# Side-chain replacements in an antibody against a DUF2218 protein

The surface covered by this antibody Fv spanned two helices, a strand and neighbouring loops of a DUF2218 domain-containing protein from Roseobacteraceae. It mixed charged side chains with histidines and nonpolar residues.

Target sequence: MQLHSTFSTQRGGRYLSALCHHFGRKVEAWCDADTGWVTFPFGRCDLKQDVSGLRLVISATSQADLDRVVQVVTSHLERFAFLEHPELEWNHPAETSPSAMSEPTPHH

Starting antibody: VH: QVQLQQSGPELVKPGASVKISCKASGYTFTDYLMNWVKQRPGQGLEWIGRILPQDGFTNYSEKFKGKATLTADKSSSTAYMHLSSLTSVDSAVYFCARERLNLDRDDPMDYWGQGTSVTVSS VL: DILLTQSPAILSVSPGERVSLSCRASQSVSRGLHWYQQRTNGSPRPLIKYATESVSGIPSRFSGSGSGTDFTLNINSVESEDIADYFCQQVYDLPLTFGAGTKLELK

A model of the two together, with the target as the first chain:
Amino acid sequence: MQLHSTFSTQRGGRYLSALCHHFGRKVEAWCDADTGWVTFPFGRCDLKQDVSGLRLVISATSQADLDRVVQVVTSHLERFAFLEHPELEWNHPAETSPSAMSEPTPHH
Amino acid sequence: QVQLQQSGPELVKPGASVKISCKASGYTFTDYLMNWVKQRPGQGLEWIGRILPQDGFTNYSEKFKGKATLTADKSSSTAYMHLSSLTSVDSAVYFCARERLNLDRDDPMDYWGQGTSVTVSS
Amino acid sequence: DILLTQSPAILSVSPGERVSLSCRASQSVSRGLHWYQQRTNGSPRPLIKYATESVSGIPSRFSGSGSGTDFTLNINSVESEDIADYFCQQVYDLPLTFGAGTKLELK
Repeated sequence: MQLHSTFSTQRGGRYLSALCHHFGRKVEAWCDADTGWVTFPFGRCDLKQDVSGLRLVISATSQADLDRVVQVVTSHLERFAFLEHPELEWNHPAETSPSAMSEPTPHH
Repeated sequence: QVQLQQSGPELVKPGASVKISCKASGYTFTDYLMNWVKQRPGQGLEWIGRILPQDGFTNYSEKFKGKATLTADKSSSTAYMHLSSLTSVDSAVYFCARERLNLDRDDPMDYWGQGTSVTVSS
Repeated sequence: DILLTQSPAILSVSPGERVSLSCRASQSVSRGLHWYQQRTNGSPRPLIKYATESVSGIPSRFSGSGSGTDFTLNINSVESEDIADYFCQQVYDLPLTFGAGTKLELK
């Protein structure tokens, strides 16, 4: 199960790094300048940033766990981006294959 | 009721290794971090590291890298700490201690095992 | 590493006295500081979390104050069961670190 969200910002790299480093204190996470990921016990968040902003892809095996990832990622992005007042919308990729969209690349 | 049961006392010679176990019960083992803490008389408490049993992710204090290795067995709800190349400074009581996985802040270690005494003698 | 300095090292008190235990951090830890009690031959247990928040099931005579670098654990009226070692812990930065403790004893 997956949901996608995009946050338009000129600070996408800053938020990508902040999210990955924050969660990486307790769970496995990784990032470089443009991509990253975080693995939770209940799901995963893949991140990609460019000049237009920050793209987030979350995944989980149940609706309850998917909701947990949404809550965790949204609340932390809202804190890191406090002055920009992010309003995230989470959408299903129902009509688009993950391989046809810009999925975050695996880390190395 | 949450319980952490550690393995018994160890008396070993310098250069040996030990593996201490910490069996968890009364909660979902894979949802919590497991910390390991060293206590020497008069030295207080030293954080060794922690493991997330769900996937084996670990953090170590730099002082204990190469000395301690943390593992967990999800099927038996048991965390382990392996201590290598023991010397007299490794003689201490070692605790396992549970930490709620709080992704906002670091919660306190709320339940502790009874401690495992390790004595390194020549 | 963030150093936590606890004082005094040993505190002798009579039952019913109010006591204050100090913990000073080498740099700001904001409110990322916990207090633990360890009785003789026992395991530590948390008393106060995040500098000032009560842990469930802990007697109300225990309270905490402070932020940044200076922290205090208060025991409003010491009871004989409070005889123990008391440790502060910072959780602001890795590695997690503890103070050396204050030993509370009865006169």

Antibody residues are marked HC (heavy chain) or LC (light chain) and numbered sequentially along each chain, rather than by an antibody scheme. Residues without a chain label belong to the target. All structures and binding effects were computed, not measured, and may be mistaken.

## Round 1: HC R50G

HC R50, in CDR-H2, hydrogen-bonded to the backbone of target R25 and lay against K26, although its positive charge sat near that of R25. Predicted binding after HC R50G was far worse than that of the starting design, which was retained.

Glycine made no steady contact, and HC D104 lost its hydrogen bond to H76. The arginine's bonding and bulk probably outweighed any repulsion.

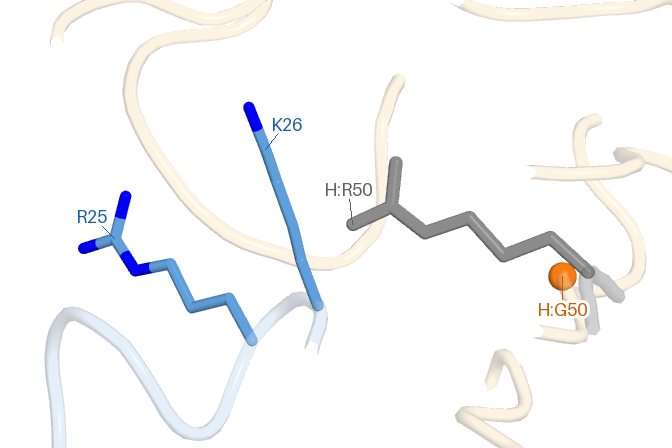
HC R50G beside target R25 and K26, with the old side chain in gray, the new one in orange and target residues in blue. Dashes in these pictures mark polar contacts in a single prediction; the description keeps to bonds found in a majority of the models.

## Round 2: HC L101I

HC L101, in CDR-H3, rested against target K26, V27 and P41. The antibody with HC L101I was a much weaker predicted hit than the best design so far, and was dropped.

Isoleucine reached only P41, and HC L103 lost F42, though HC E99 gained a salt bridge to K26. Branching nearer the backbone probably spoiled the fit, despite the unchanged size.

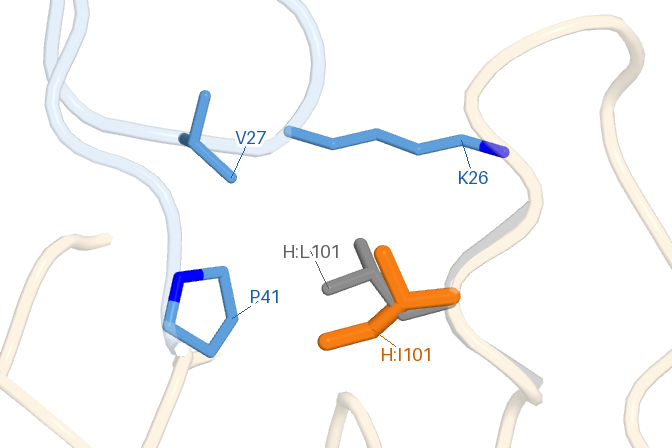
HC L101I with target K26, V27 and P41.

## Round 3: HC F57E

The ring of HC F57, in CDR-H2, lay across target K26, V27 and E28. Against the target, the HC F57E variant was predicted to perform far worse than the best design so far, and was set aside.

Its placement was too uncertain to read contacts from. Losing the ring and bringing a negative charge near E28 were both plausible causes.

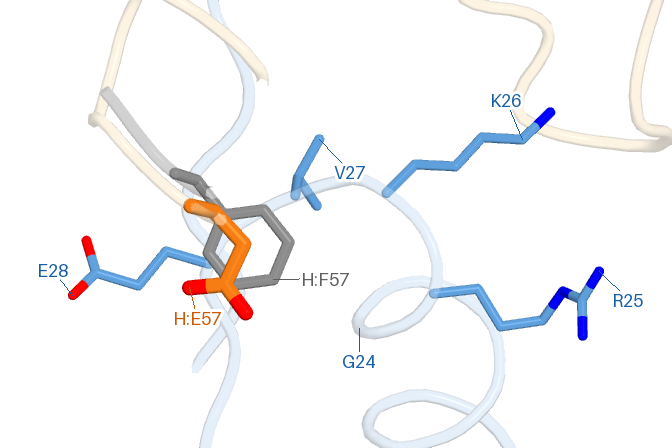
HC F57E with target residues G24 through E28.

## Round 4: LC Y92F

Consider LC Y92F, in CDR-L3, where the tyrosine only grazed target R25. Relative to the best design so far, predicted affinity was essentially neither raised nor lowered, so tyrosine stayed.

Phenylalanine skimmed R25 just as lightly, suggesting that the hydroxyl added little.

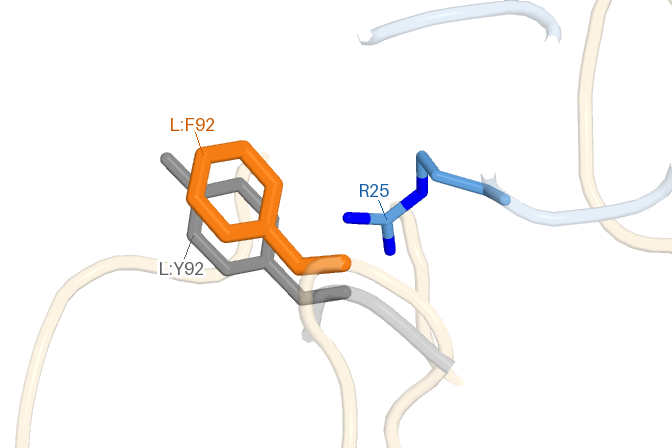
LC Y92F beside target R25.

## Round 5: HC D104Y

HC D104, in CDR-H3, hydrogen-bonded to H76 on a target helix. Modelled binding after HC D104Y was better than that of the best design so far, and the replacement was carried forward.

Tyrosine lay against V72 and H76 and hydrogen-bonded to S75. A broad ring probably covered this helical face better than a short, charged side chain.

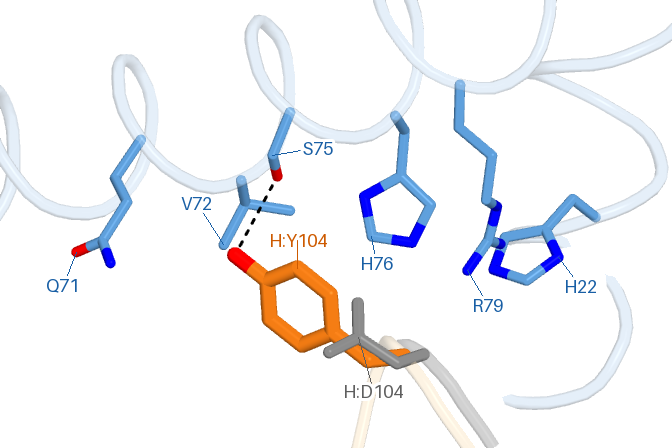
HC D104Y with target V72, S75, H76 and their neighbours.

## Round 6: HC F57L

HC F57L put an aliphatic side chain in place of the ring spanning target K26, V27 and E28. This antibody was a far weaker predicted hit than the best design so far, which kept HC F57.

Leucine touched K26 and V27 but missed E28, and the backbone hydrogen bond between LC V91 and R25 disappeared. Taken with the glutamate result, this suggested a need for the ring's flat breadth, beyond nonpolar character alone.

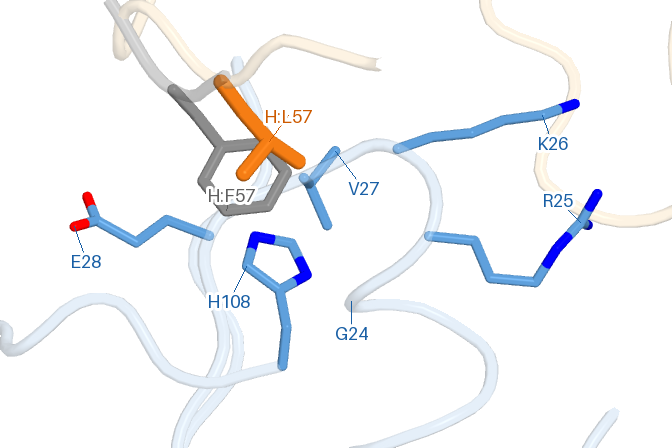
HC F57L with target K26, V27, E28 and surrounding residues.

## Round 7: HC L52W

HC L52, in CDR-H2, nestled against target V27 and P41. The HC L52W variant was predicted to perform far worse against the target than the best design so far, and was discarded.

Tryptophan kept both contacts and the HC E99 salt bridge to K26 appeared, but HC Q54 lost P41. The large ring may have crowded a space suited to leucine.

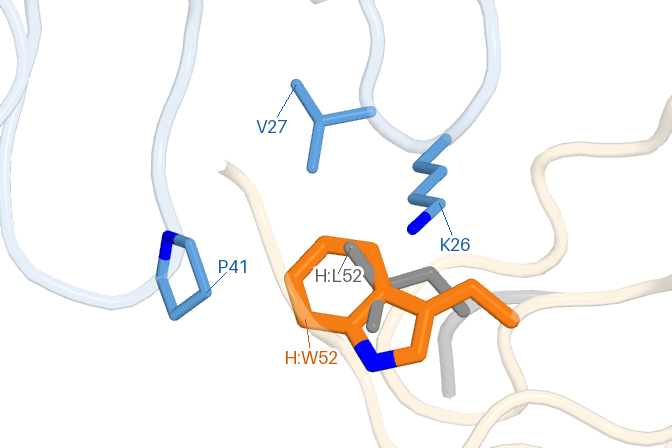
HC L52W with target K26, V27 and P41.

## Round 8: HC L52N

Consider HC L52N, which put a polar amide where leucine met target V27 and P41. Predicted affinity was sharply lowered relative to the best design so far, so leucine remained.

Asparagine only brushed K26 and V27, and HC L101 lost V27, although HC E99 again paired with K26. The position seemed to need both nonpolar character and moderate size.

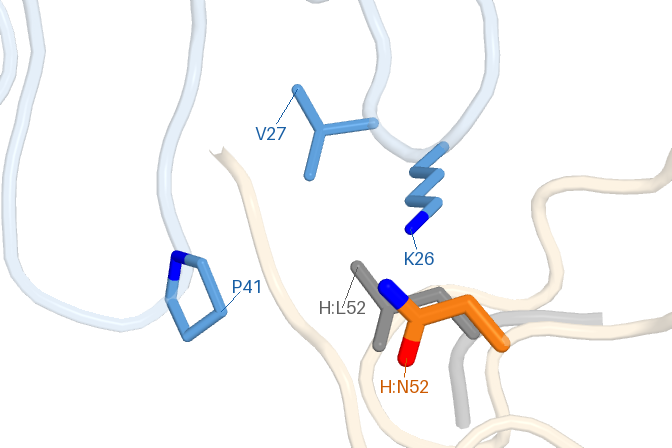
HC L52N with target K26, V27 and P41.

## Round 9: HC N102I

HC N102, in CDR-H3, made a backbone hydrogen bond to target K26. Computed binding after HC N102I was far worse than that of the best design so far, and the replacement was rejected.

That bond survived and HC E99 bridged to K26, but HC L103 lost F42 and HC Y104 lost its bond to S75. Asparagine may have supported a loop shape that positioned these neighbours.

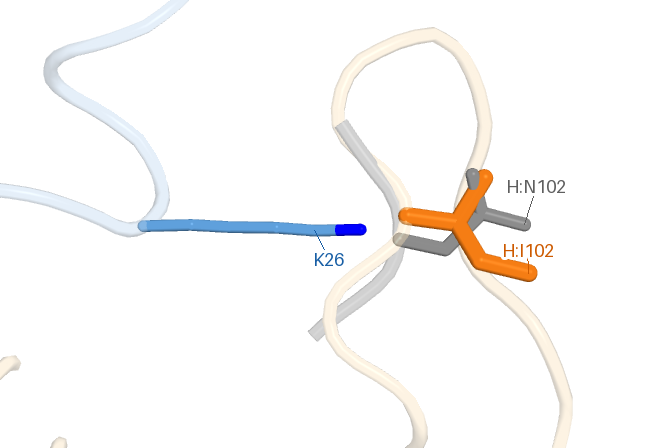
HC N102I beside target K26.

## Round 10: HC Q54F

HC Q54, in CDR-H2, leaned on target P41. The antibody with HC Q54F was a stronger predicted hit than the best design so far, and the replacement joined HC D104Y.

Phenylalanine kept P41 and also reached F40. Aromatic rings sit well against proline and against each other, which probably suited this nonpolar patch.

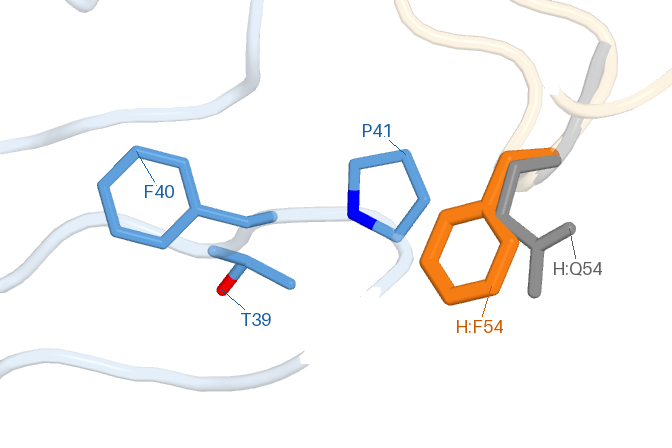
HC Q54F with target T39, F40 and P41.

## Round 11: HC N102E

HC N102E placed an acid at the position whose backbone bonded to target K26. Against the target, this variant was predicted to perform worse than the best design so far, and was not kept.

The backbone bond persisted, and no salt bridge formed with the lysine. The contacts did not explain the decline, though a role for asparagine in loop shape would fit both replacements.

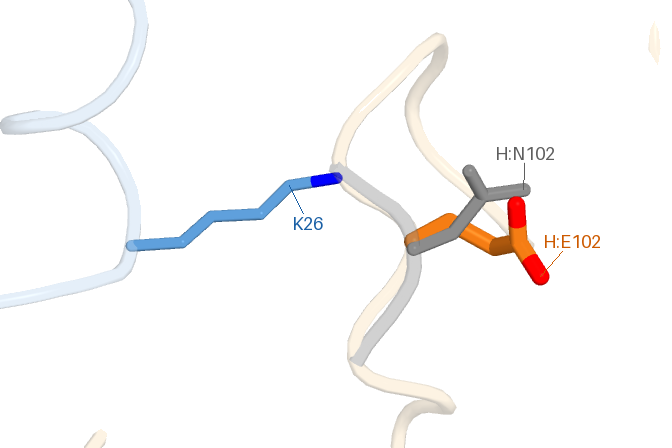
HC N102E beside target K26.

## Round 12: HC Y104F

Consider HC Y104F, which removed the hydroxyl from a tyrosine that touched target V72 and H76 and hydrogen-bonded to S75. Predicted affinity was about level with that of the best design so far, and tyrosine was retained.

Phenylalanine lay against V72, S75 and H76 without the hydrogen bond. The ring therefore seemed to supply most of the benefit.

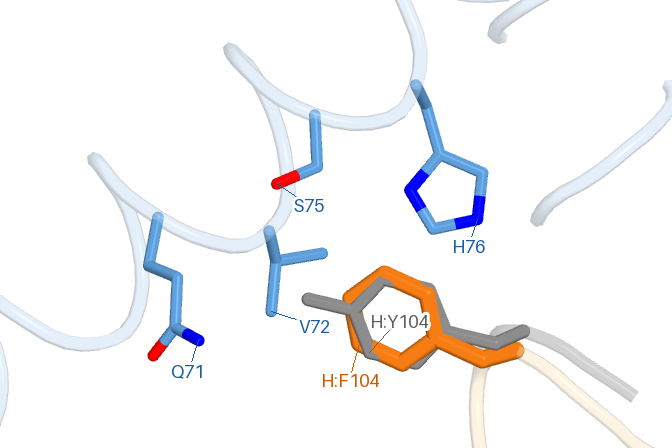
HC Y104F with target Q71, V72, S75 and H76.

## Round 13: HC N59E

HC N59, in CDR-H2, made only glancing contact with target G24 and R25. Predicted binding after HC N59E was worse than that of the best design so far, so asparagine stayed.

Glutamate remained just as peripheral, while HC F57 gained contact with R25. These contacts left the loss unexplained, but an acid near an arginine had not guaranteed a salt bridge.

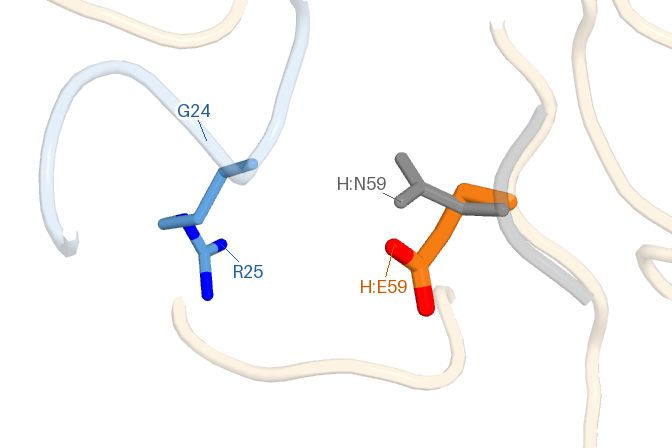
HC N59E with target G24 and R25.

## Round 14: HC E99R

By this stage, HC E99 in CDR-H3 formed a salt bridge with target K26. The antibody with HC E99R was a much weaker predicted hit than the best design so far, and was dropped.

Arginine set a positive charge beside the lysine. HC R50 shifted away from the charge of R25 and gained a bond to the K26 backbone, while HC L52 lost V27 and HC F57 lost K26. Turning attraction into repulsion probably unsettled the area.

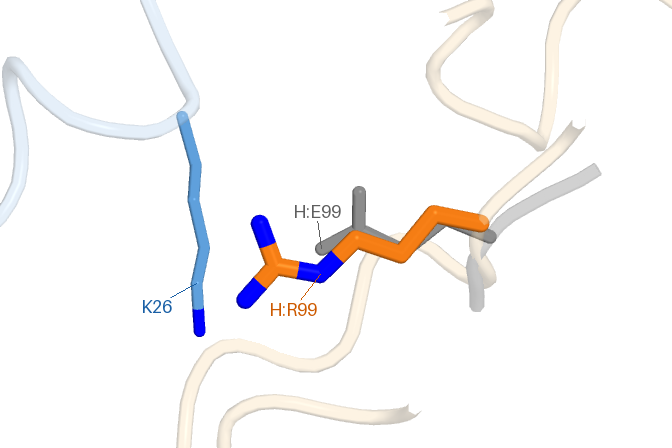
HC E99R beside target K26.

## Round 15: HC Y104L

HC Y104L exchanged the side chain that met target V72, S75 and H76 for a smaller, aliphatic one. This variant was predicted to perform worse against the target than the best design so far, which kept tyrosine.

Leucine touched only H76. Since phenylalanine had matched tyrosine, an aromatic ring's reach seemed to be what this helix favored.

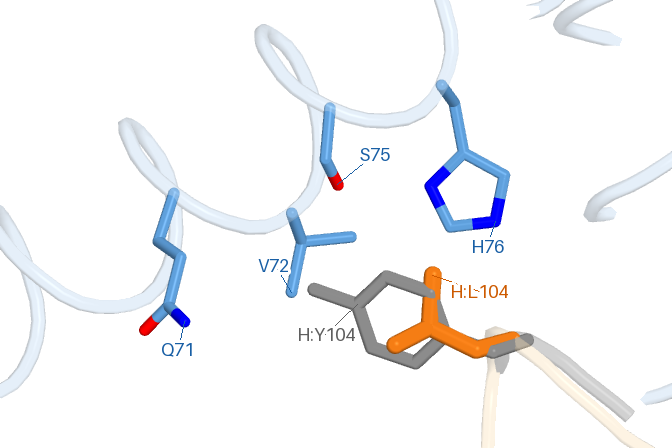
HC Y104L with target Q71, V72, S75 and H76.

## Round 16: HC D106Y

Consider HC D106Y, in CDR-H3, where aspartate formed salt bridges with target R25 and K26 and pressed against K26. Relative to the best design so far, predicted affinity was greatly lowered, and aspartate was retained.

Tyrosine touched both residues and hydrogen-bonded to R25. That arginine also gained a backbone hydrogen bond with LC Y92 and a salt bridge with LC D93, and no longer sat near the charge of HC R50. Apparently none of this made up for losing an acid that served both positive charges.

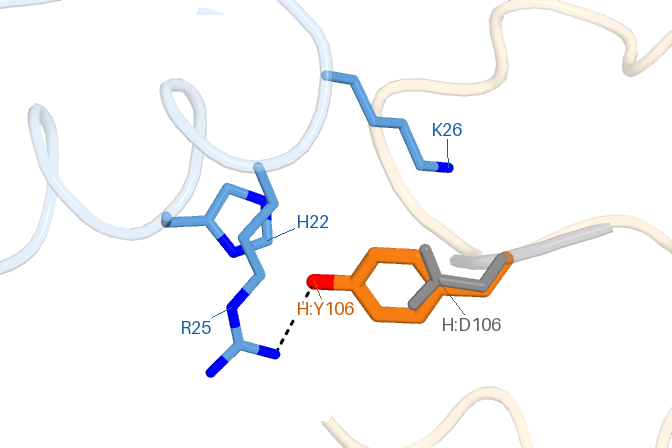
HC D106Y with target H22, R25 and K26.

## Round 17: HC L103F

HC L103, in CDR-H3, sat among target F23, F40, F42 and V72, with backbone hydrogen bonds to H22 and H76. Modelled binding after HC L103F was better than that of the best design so far, and the replacement was adopted.

Phenylalanine kept all these contacts and added V27. HC F57 gained R25, while HC Y104 lost V72. The larger ring probably filled this aromatic-lined pocket more completely.

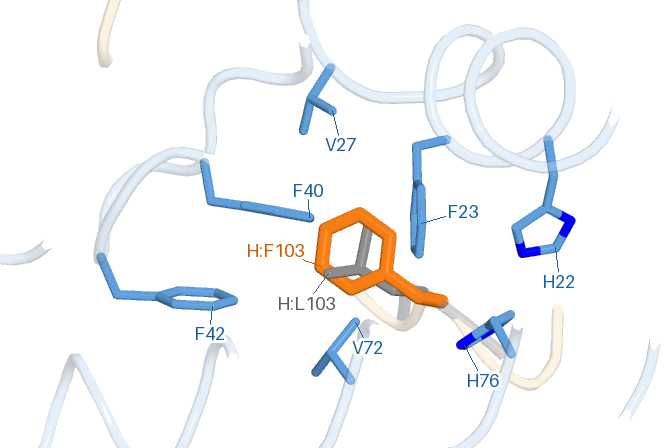
HC L103F with target H22, F23, V27, F40, F42, V72 and H76.

## The resulting design

The best design overall combined HC Q54F, HC L103F and HC D104Y. It was predicted to bind far better than the starting antibody, with a confidently modelled interface.

Final antibody: VH: QVQLQQSGPELVKPGASVKISCKASGYTFTDYLMNWVKQRPGQGLEWIGRILPFDGFTNYSEKFKGKATLTADKSSSTAYMHLSSLTSVDSAVYFCARERLNFYRDDPMDYWGQGTSVTVSS VL: DILLTQSPAILSVSPGERVSLSCRASQSVSRGLHWYQQRTNGSPRPLIKYATESVSGIPSRFSGSGSGTDFTLNINSVESEDIADYFCQQVYDLPLTFGAGTKLELK

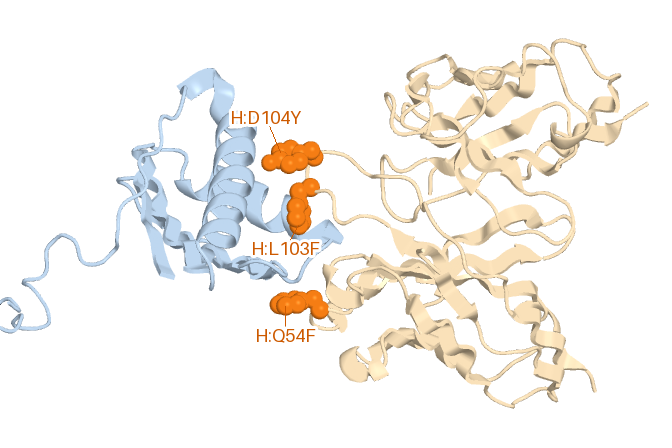
The whole final complex, with the target in pale blue, the antibody in pale orange and side chains that differ from the start as orange spheres.

## What this target wants from a binder

The predictions favored aromatic rings on the target's nonpolar surfaces: phenylalanine at HC 103 in the pocket lined by F23, V27, F40, F42 and V72, phenylalanine at HC 54 against F40 and P41, and tyrosine or phenylalanine at HC 104 beside S75 and H76. They also favored keeping HC F57 across R25 through E28.

Around target R25 and K26, the preferred arrangement was an acid at HC 106 for both charges and HC R50 for the R25 backbone. Glutamate at HC 99 was much preferred to arginine, although its salt bridge was not a steady feature. Near V27 and P41, leucine suited HC 52 and HC 101, and asparagine remained the best option tried at HC 102.

The modelled changes to avoid were a positive charge at HC 99, stripping the side chain from HC 50, losing the rings at HC 57 or HC 104, reshaping those leucines, and adding glutamate at HC 59 or HC 102. Extra bulk was not favored everywhere: rings at HC 52 and HC 106 sharply reduced predicted binding, even though both still touched the target.